# Design review: a minibinder for a Planctomycetaceae carboxypeptidase regulatory-like domain

The target was a carboxypeptidase regulatory-like domain-containing protein from Planctomycetaceae.

Target sequence: METPEKPADTASVSGKVTLNGSPVTSGQVGLYSVDYGTLIQGDLDKKGEFTIADPVAPGDYQVFFIGTKGMPDKYISETSSDYIVTVKDEANQLTIDIKS

Starting binder: SADERELRRVEQLIEDVYYYMRLLKMLIAAARSSRARRFYRREFAEARDIYKELLREQIALRRRQQ

Modelled complex:
Amino acid sequence: METPEKPADTASVSGKVTLNGSPVTSGQVGLYSVDYGTLIQGDLDKKGEFTIADPVAPGDYQVFFIGTKGMPDKYISETSSDYIVTVKDEANQLTIDIKS
Amino acid sequence: SADERELRRVEQLIEDVYYYMRLLKMLIAAARSSRARRFYRREFAEARDIYKELLREQIALRRRQQ
Repeated sequence: METPEKPADTASVSGKVTLNGSPVTSGQVGLYSVDYGTLIQGDLDKKGEFTIADPVAPGDYQVFFIGTKGMPDKYISETSSDYIVTVKDEANQLTIDIKS
Repeated sequence: SADERELRRVEQLIEDVYYYMRLLKMLIAAARSSRARRFYRREFAEARDIYKELLREQIALRRRQQ
């Protein structure tokens, strides 16, 4: 039986978000740790890019969005999102492409 | 349809388990003994496994509907 103890925050995460091929240039991207129950957020810039300010624990994360425009309803909450990314113990450059 | 009802049920269960896991994280943080902390961590791990299974089921059900 595994304990829910979180590994050290050793990864860095940045990325880009598109919706139907166009950058998502306002709001925030959220990452919810499926394994540890932690929430991480980063702002989307004018290019649709984000950088998480703090180091991130490796693992699987549900991707969701806050204050974005036109995003499908399933992605505006961590509990409804089925978009999962894996954060590796390294520098991660995520490409998140949402279709509606 | 039966698939639509099952998807709604799975979506509700995901939300319920999510908030239970949130409660467990608070209980782990507030635990005053190693025994209590270990108990809550065990409960969290079990809930996490259920949550992950529900996510897989949600994905499968959504694919069947479109």

All structures and effects on binding below were computed predictions, and none was measured.

## 1. Positions 55 and 62

Giving the binder phenylalanine in place of Leu55 and asparagine in place of Arg62 was predicted to leave binding about the same. Phe55 kept the contact with target Gln62 and also reached Ser80 and Asp82. Asn62 gave up arginine's contacts, including a salt bridge to target Asp82, and binder Tyr51 lost target Gln62. Gains and losses may have cancelled, and the starting design remained the running best.

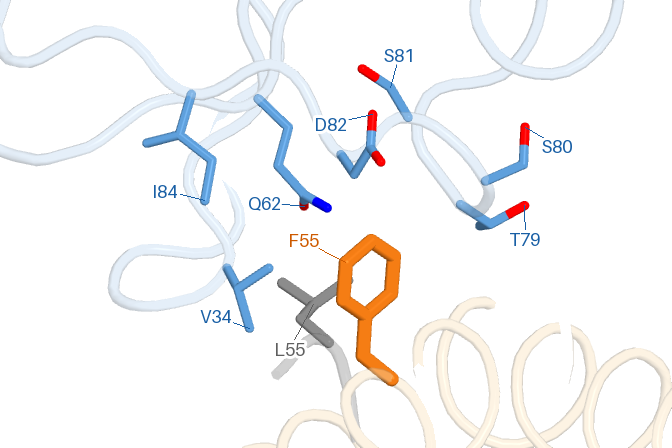
Phenylalanine (orange) in place of Leu55 (gray), with target residues including Gln62, Ser80 and Asp82 in blue. Here and below, any dashes link polar atoms that lie close in one sampled model; only those that persist from model to model count as bonds in the text.

## 2. Positions 21 and 25

Two changes, lysine in place of Met21 and arginine in place of Lys25, greatly helped predicted binding. Methionine had only grazed target Tyr32 and Val34, whereas lysine hydrogen-bonded to the Val34 backbone. Arg25 preserved the backbone hydrogen bond to target Tyr36 and the contact with Gly37, and binder Leu55 gained target Val34. Supplying a donor to a backbone carbonyl plausibly helped, though neither change was isolated. This variant became the running best.

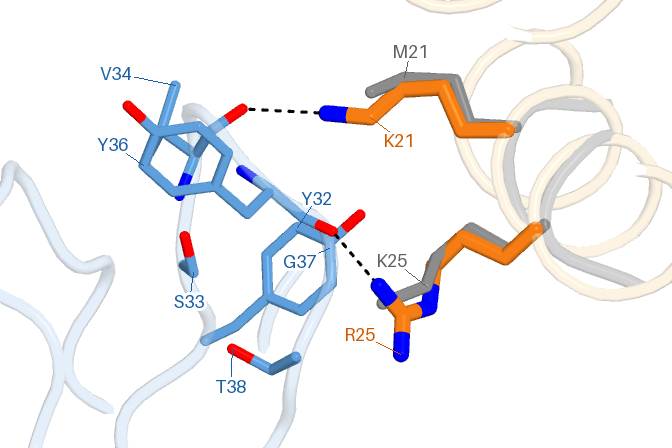
Lysine in place of Met21 and arginine in place of Lys25, with target Tyr32, Val34, Tyr36 and Gly37.

## 3. Positions 48 and 62

Phenylalanine in place of Arg48 and methionine in place of Arg62 sharply weakened modelled binding. The arginines had met target Asp35 and Asp82, respectively. The variant could not be placed reliably, so its contacts were unknown, but removing positive charge beside both aspartates was a plausible cause.

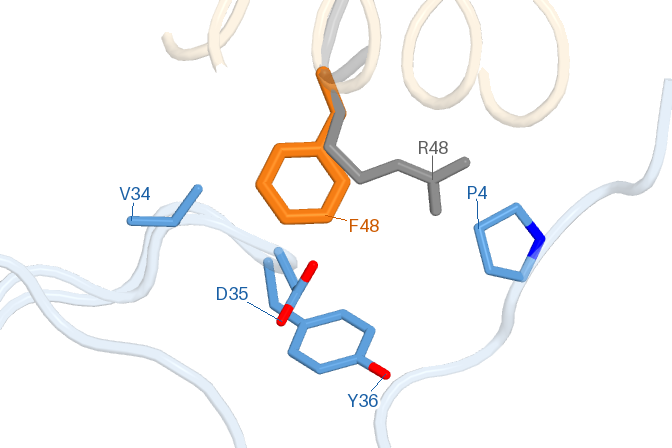
Phenylalanine in place of Arg48, overlaid on the earlier pose, with target Val34, Asp35 and Tyr36.

## 4. Positions 21 and 46

Applied to the running best, serine in place of Lys21 and tryptophan in place of Glu46 were predicted to be highly detrimental. Serine, probably too short to reach, lost the hydrogen bond to the target's Val34 backbone, and binder Leu55 also parted from Val34. Position 46 had no stable contact before or after.

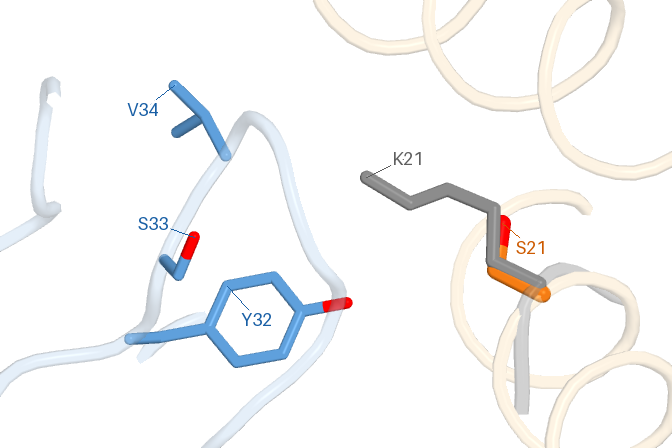
Serine in place of Lys21, with target Tyr32, Ser33 and Val34.

## 5. Positions 41 and 42

The variant with serine in place of Arg41 and tyrosine in place of Arg42 was expected to associate far less readily than the running best. Ser41 still lay against target Thr3 but lost the packing and salt bridge with Glu5. Position 42 only brushed the target's N-terminus in either form, which made the missing charge pair the most visible explanation.

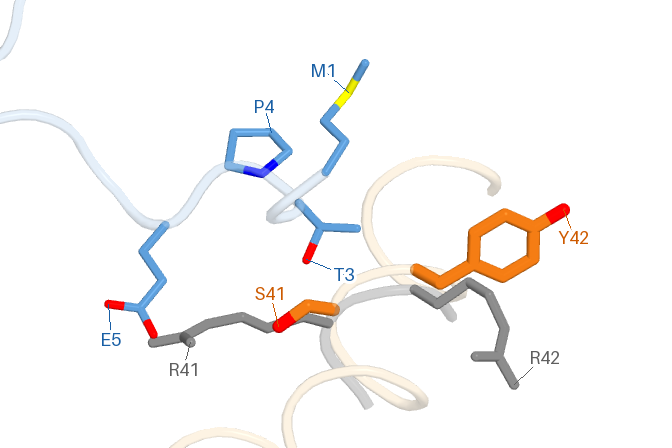
Serine in place of Arg41 and tyrosine in place of Arg42, with target Met1, Thr3 and Glu5.

## 6. Positions 46 and 51

With methionine in place of Glu46 and arginine in place of Tyr51, the binder's hold was predicted to loosen greatly. Tyr51 had rested against target Tyr32, Val34 and Gln62 and hydrogen-bonded to that glutamine, while Glu46 had no lasting contact. No dependable complex emerged. A flexible, charged side chain may have been a poor substitute for a ring on this partly nonpolar patch.

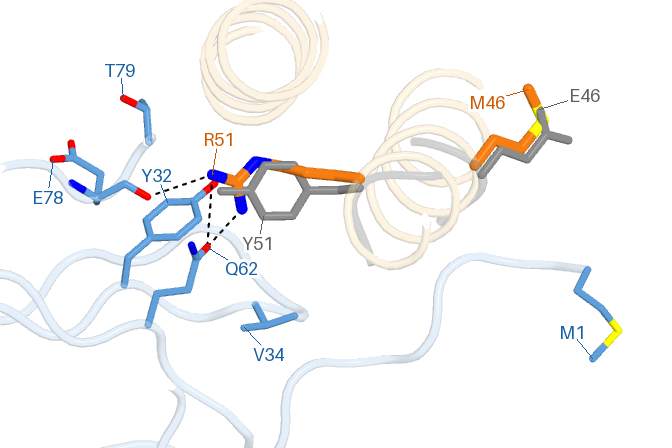
Methionine in place of Glu46 and arginine in place of Tyr51, with target Tyr32, Val34 and Gln62.

## 7. Positions 21 and 42

Introducing serine in place of Lys21 and phenylalanine in place of Arg42 was expected to make binding much weaker. Binder positions 21 and 55 again lost target Val34. Phe42 settled against target Met1, and binder Phe44 and Arg48 picked up target Gly37 and Pro4, respectively, but this extra packing apparently did not compensate.

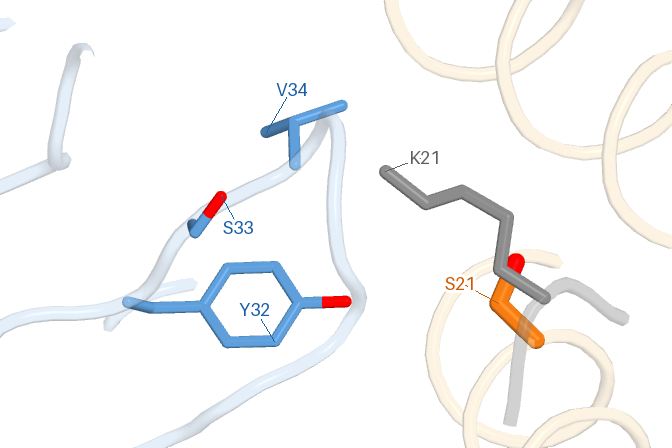
Serine in place of Lys21, beside target Tyr32, Ser33 and Val34.

## 8. Positions 58 and 62

The paired changes of lysine in place of Gln58 and lysine in place of Arg62 badly hurt predicted binding. Lys58 took over the hydrogen bond that Arg62 had made to the target's Ser80 backbone. Lys62 kept the salt bridge to target Asp82 but stopped packing against Lys74, and binder Ile59 lost Asp82. Charge pairing alone seemed insufficient, and added positive charge near target Lys74 may have been unfavorable.

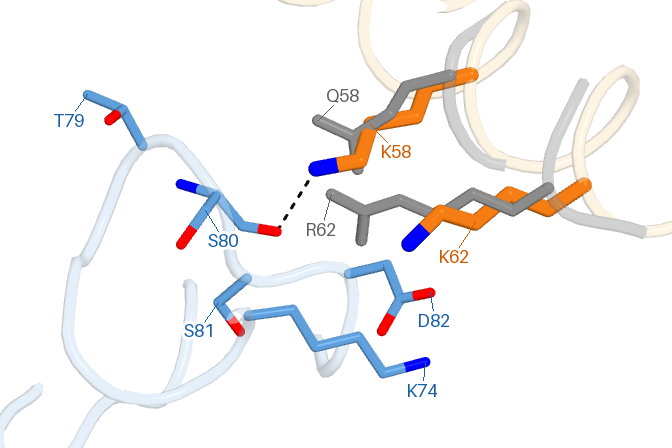
Lysines in place of Gln58 and Arg62, with target Lys74, Ser80 and Asp82.

## 9. Positions 41 and 62

Tryptophan in place of Arg41 and isoleucine in place of Arg62 greatly weakened computed binding. The arginines had formed salt bridges to target Glu5 and Asp82 from opposite ends of the binder's second helix. Neither replacement could form one, which may explain why the variant had no well-defined placement.

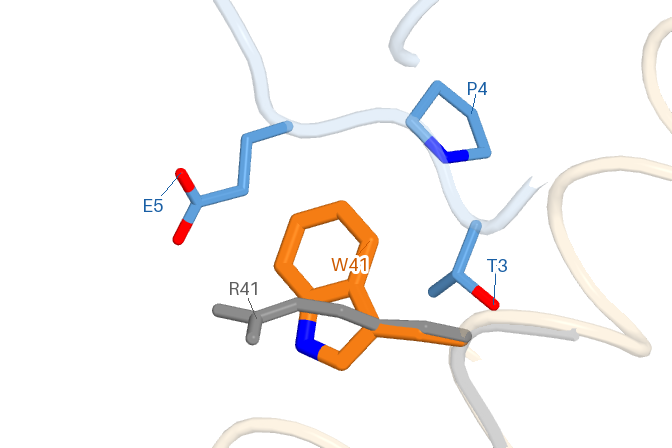
Tryptophan in place of Arg41, overlaid on the earlier pose, with target Thr3, Pro4 and Glu5.

## 10. Positions 21 and 46

In this binder, arginine in place of Lys21 and methionine in place of Glu46 were predicted to be strongly detrimental. Arg21 retained the backbone hydrogen bond to target Val34 and added packing there, while position 46 still made no steady contact. The contacts did not explain the loss.

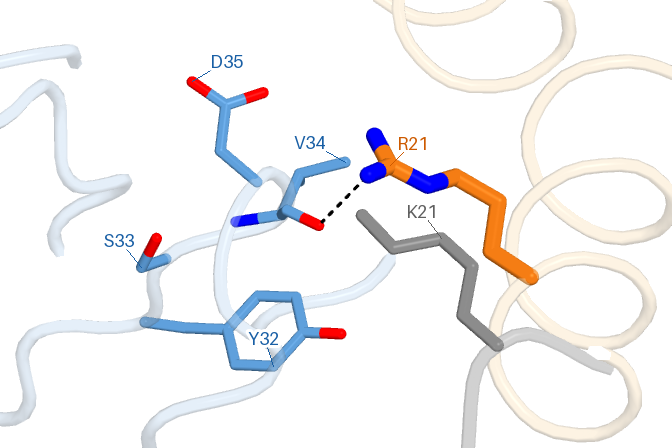
Arginine in place of Lys21, with target Tyr32, Val34 and Asp35.

## 11. Positions 14 and 15

The variant carrying tryptophan in place of Ile14 and lysine in place of Glu15 was modelled as associating much less readily. Trp14 kept target Thr79 and extended to Ser80, while position 15 still only skimmed Thr79. Elsewhere, binder Arg41 lost its salt bridge to target Glu5, and binder Leu55 lost target Val34. The bulky ring may have shifted how the binder sat.

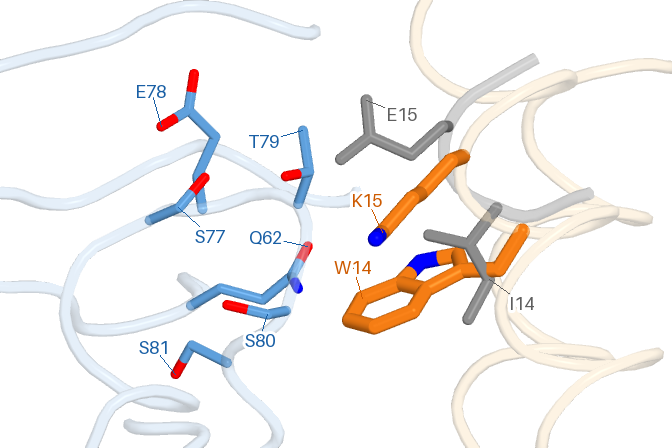
Tryptophan in place of Ile14 and lysine in place of Glu15, with target Glu78, Thr79 and Ser80.

## 12. Positions 21 and 46

Given serine in place of Lys21 and isoleucine in place of Glu46, the binder's grip was expected to loosen sharply. Ile46 made no stable contact, and binder Arg22 and Phe44 gained target Leu39 and Gly37, respectively. As in the other Ser21 variants, positions 21 and 55 lost target Val34. The same result with different partner changes pointed toward serine as a cause.

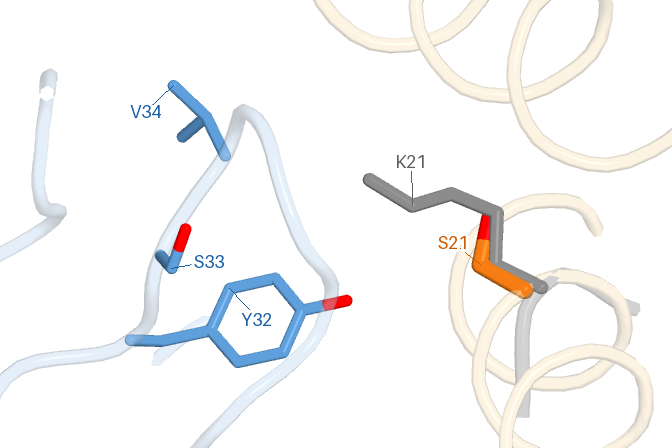
Serine in place of Lys21, shown with target Tyr32, Ser33 and Val34.

## 13. Positions 46 and 62

Putting alanine in place of Glu46 and histidine in place of Arg62 was predicted to make binding far weaker. Histidine touched and hydrogen-bonded to target Asp82, but the salt bridge and the contacts with target Ser80 and Lys74 disappeared. A shorter, mostly neutral side chain probably could not do arginine's work, although Ala46, without a steady contact, may also have contributed.

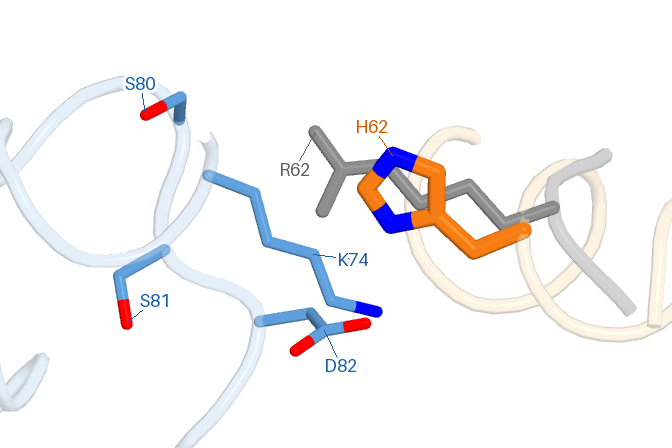
Histidine in place of Arg62, with target Lys74, Ser80 and Asp82.

## 14. Positions 44 and 48

The combination of isoleucine in place of Phe44 and tyrosine in place of Arg48 severely hurt modelled binding. Phe44 had lain against target Tyr36, and Arg48 against target Asp35. The variant's position on the target was uncertain, but giving up an aromatic pairing and a complementary charge together could account for the decline.

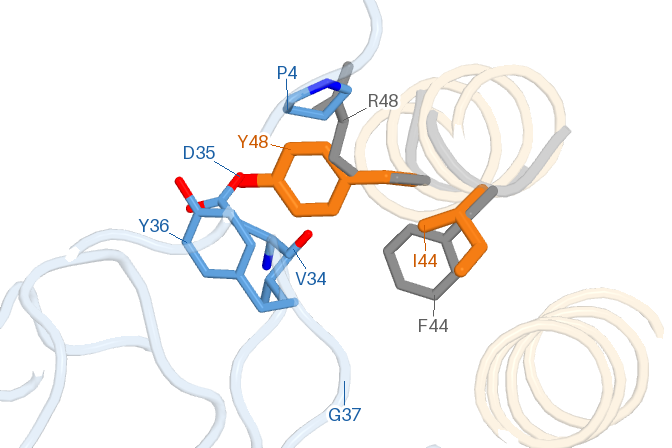
Isoleucine in place of Phe44 and tyrosine in place of Arg48, overlaid on the earlier pose, with target Asp35 and Tyr36.

## 15. Positions 19 and 28

Glutamate in place of Tyr19 and arginine in place of Ile28 improved predicted binding. Neither position, both on the binder's first helix, engaged the target steadily before or after. Binder Lys21 gained a hydrogen bond to target Tyr32, suggesting an indirect effect whose origin the contacts did not reveal. This variant became the running best.

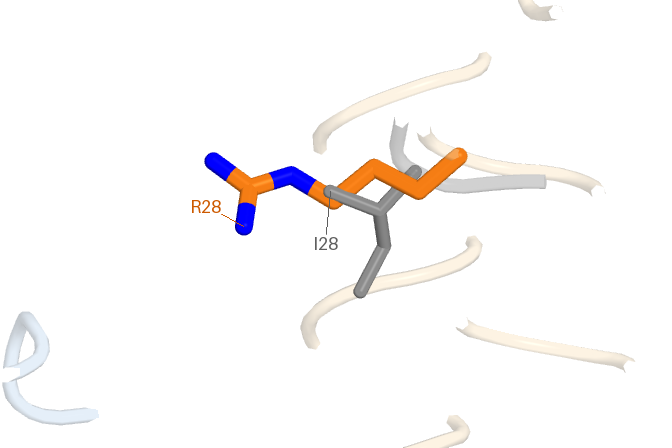
Arginine in place of Ile28, with no target residue near enough to be drawn.

## 16. Positions 15 and 58

Applied to the new running best, isoleucine in place of Glu15 and methionine in place of Gln58 were predicted to be beneficial. Gln58 had only brushed the target from Thr79 to Asp82, whereas methionine packed against Asp82. Position 15 still just grazed target Thr79. The added packing may have helped, as may removing a negative charge near an acidic surface. Both changes were carried forward.

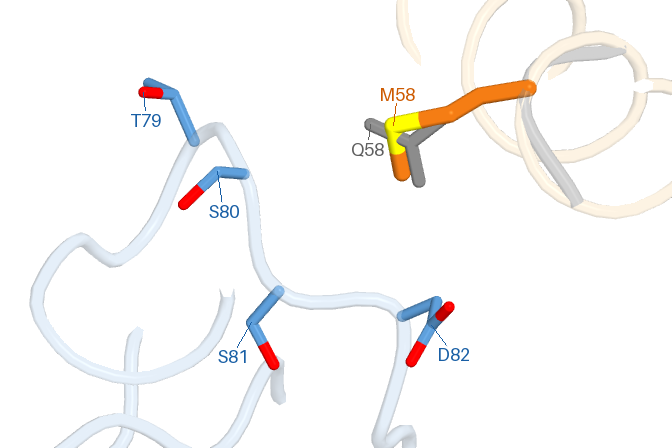
Methionine in place of Gln58, with target Thr79, Ser80, Ser81 and Asp82.

## 17. Positions 41 and 58

The variant with lysine in place of Arg41 and alanine in place of Met58 was predicted to associate far less readily than the running best. No trustworthy arrangement was found. Alanine was probably too small to replace methionine against target Asp82, and lysine may have paired less well than arginine with target Glu5.

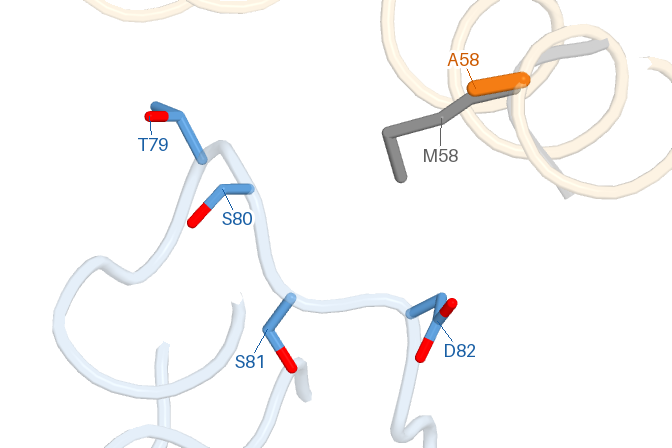
Alanine in place of Met58, overlaid on the earlier pose, with target Thr79, Ser80 and Asp82.

## What the predictions favored

The best design was variant 16, with far better predicted binding than the start and a confidently modelled interface. Its new residues were Ile15, Glu19, Lys21, Arg25, Arg28 and Met58.

Best binder: SADERELRRVEQLIIDVYEYKRLLRMLRAAARSSRARRFYRREFAEARDIYKELLREMIALRRRQQ

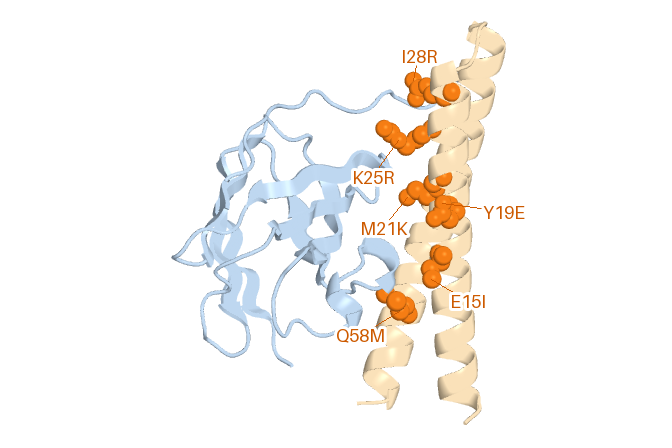
The whole final complex, with the target pale blue, the binder pale orange and side chains that differ from the start as orange spheres.

On the binder's first helix, the predictions favored long hydrogen-bond donors reaching the target's backbone: Lys21 to Val34 and Arg25 to Tyr36. Beside them, the binder's aliphatic Ile14 met target Thr79, and its Tyr18, never varied, covered target Tyr32, Glu78 and Thr79.

On the second helix, they favored aromatic and nonpolar packing, with Phe44 on target Tyr36, Tyr51 and Leu55 on target Val34 and Gln62, and Met58 and Ile59 on target Asp82. Basic binder residues matched the target's acids: Arg41 with Glu5, Arg48 and Lys52 with Asp35, and Arg62 with Asp82. Replacing Arg62 was tolerated only when asparagine came with Phe55.

The predictions disfavored binders with serine or arginine at 21, tryptophan at 14, lysine or alanine at 58, or replacements for Arg41, Phe44, Arg48 or Tyr51. Every variant lacking binder Glu46 or Arg42 also fared much worse, although those residues had little or no target contact. Because all changes came in pairs, these cautions rested on combinations, and keeping the existing residues at these positions was the choice best supported by the predictions.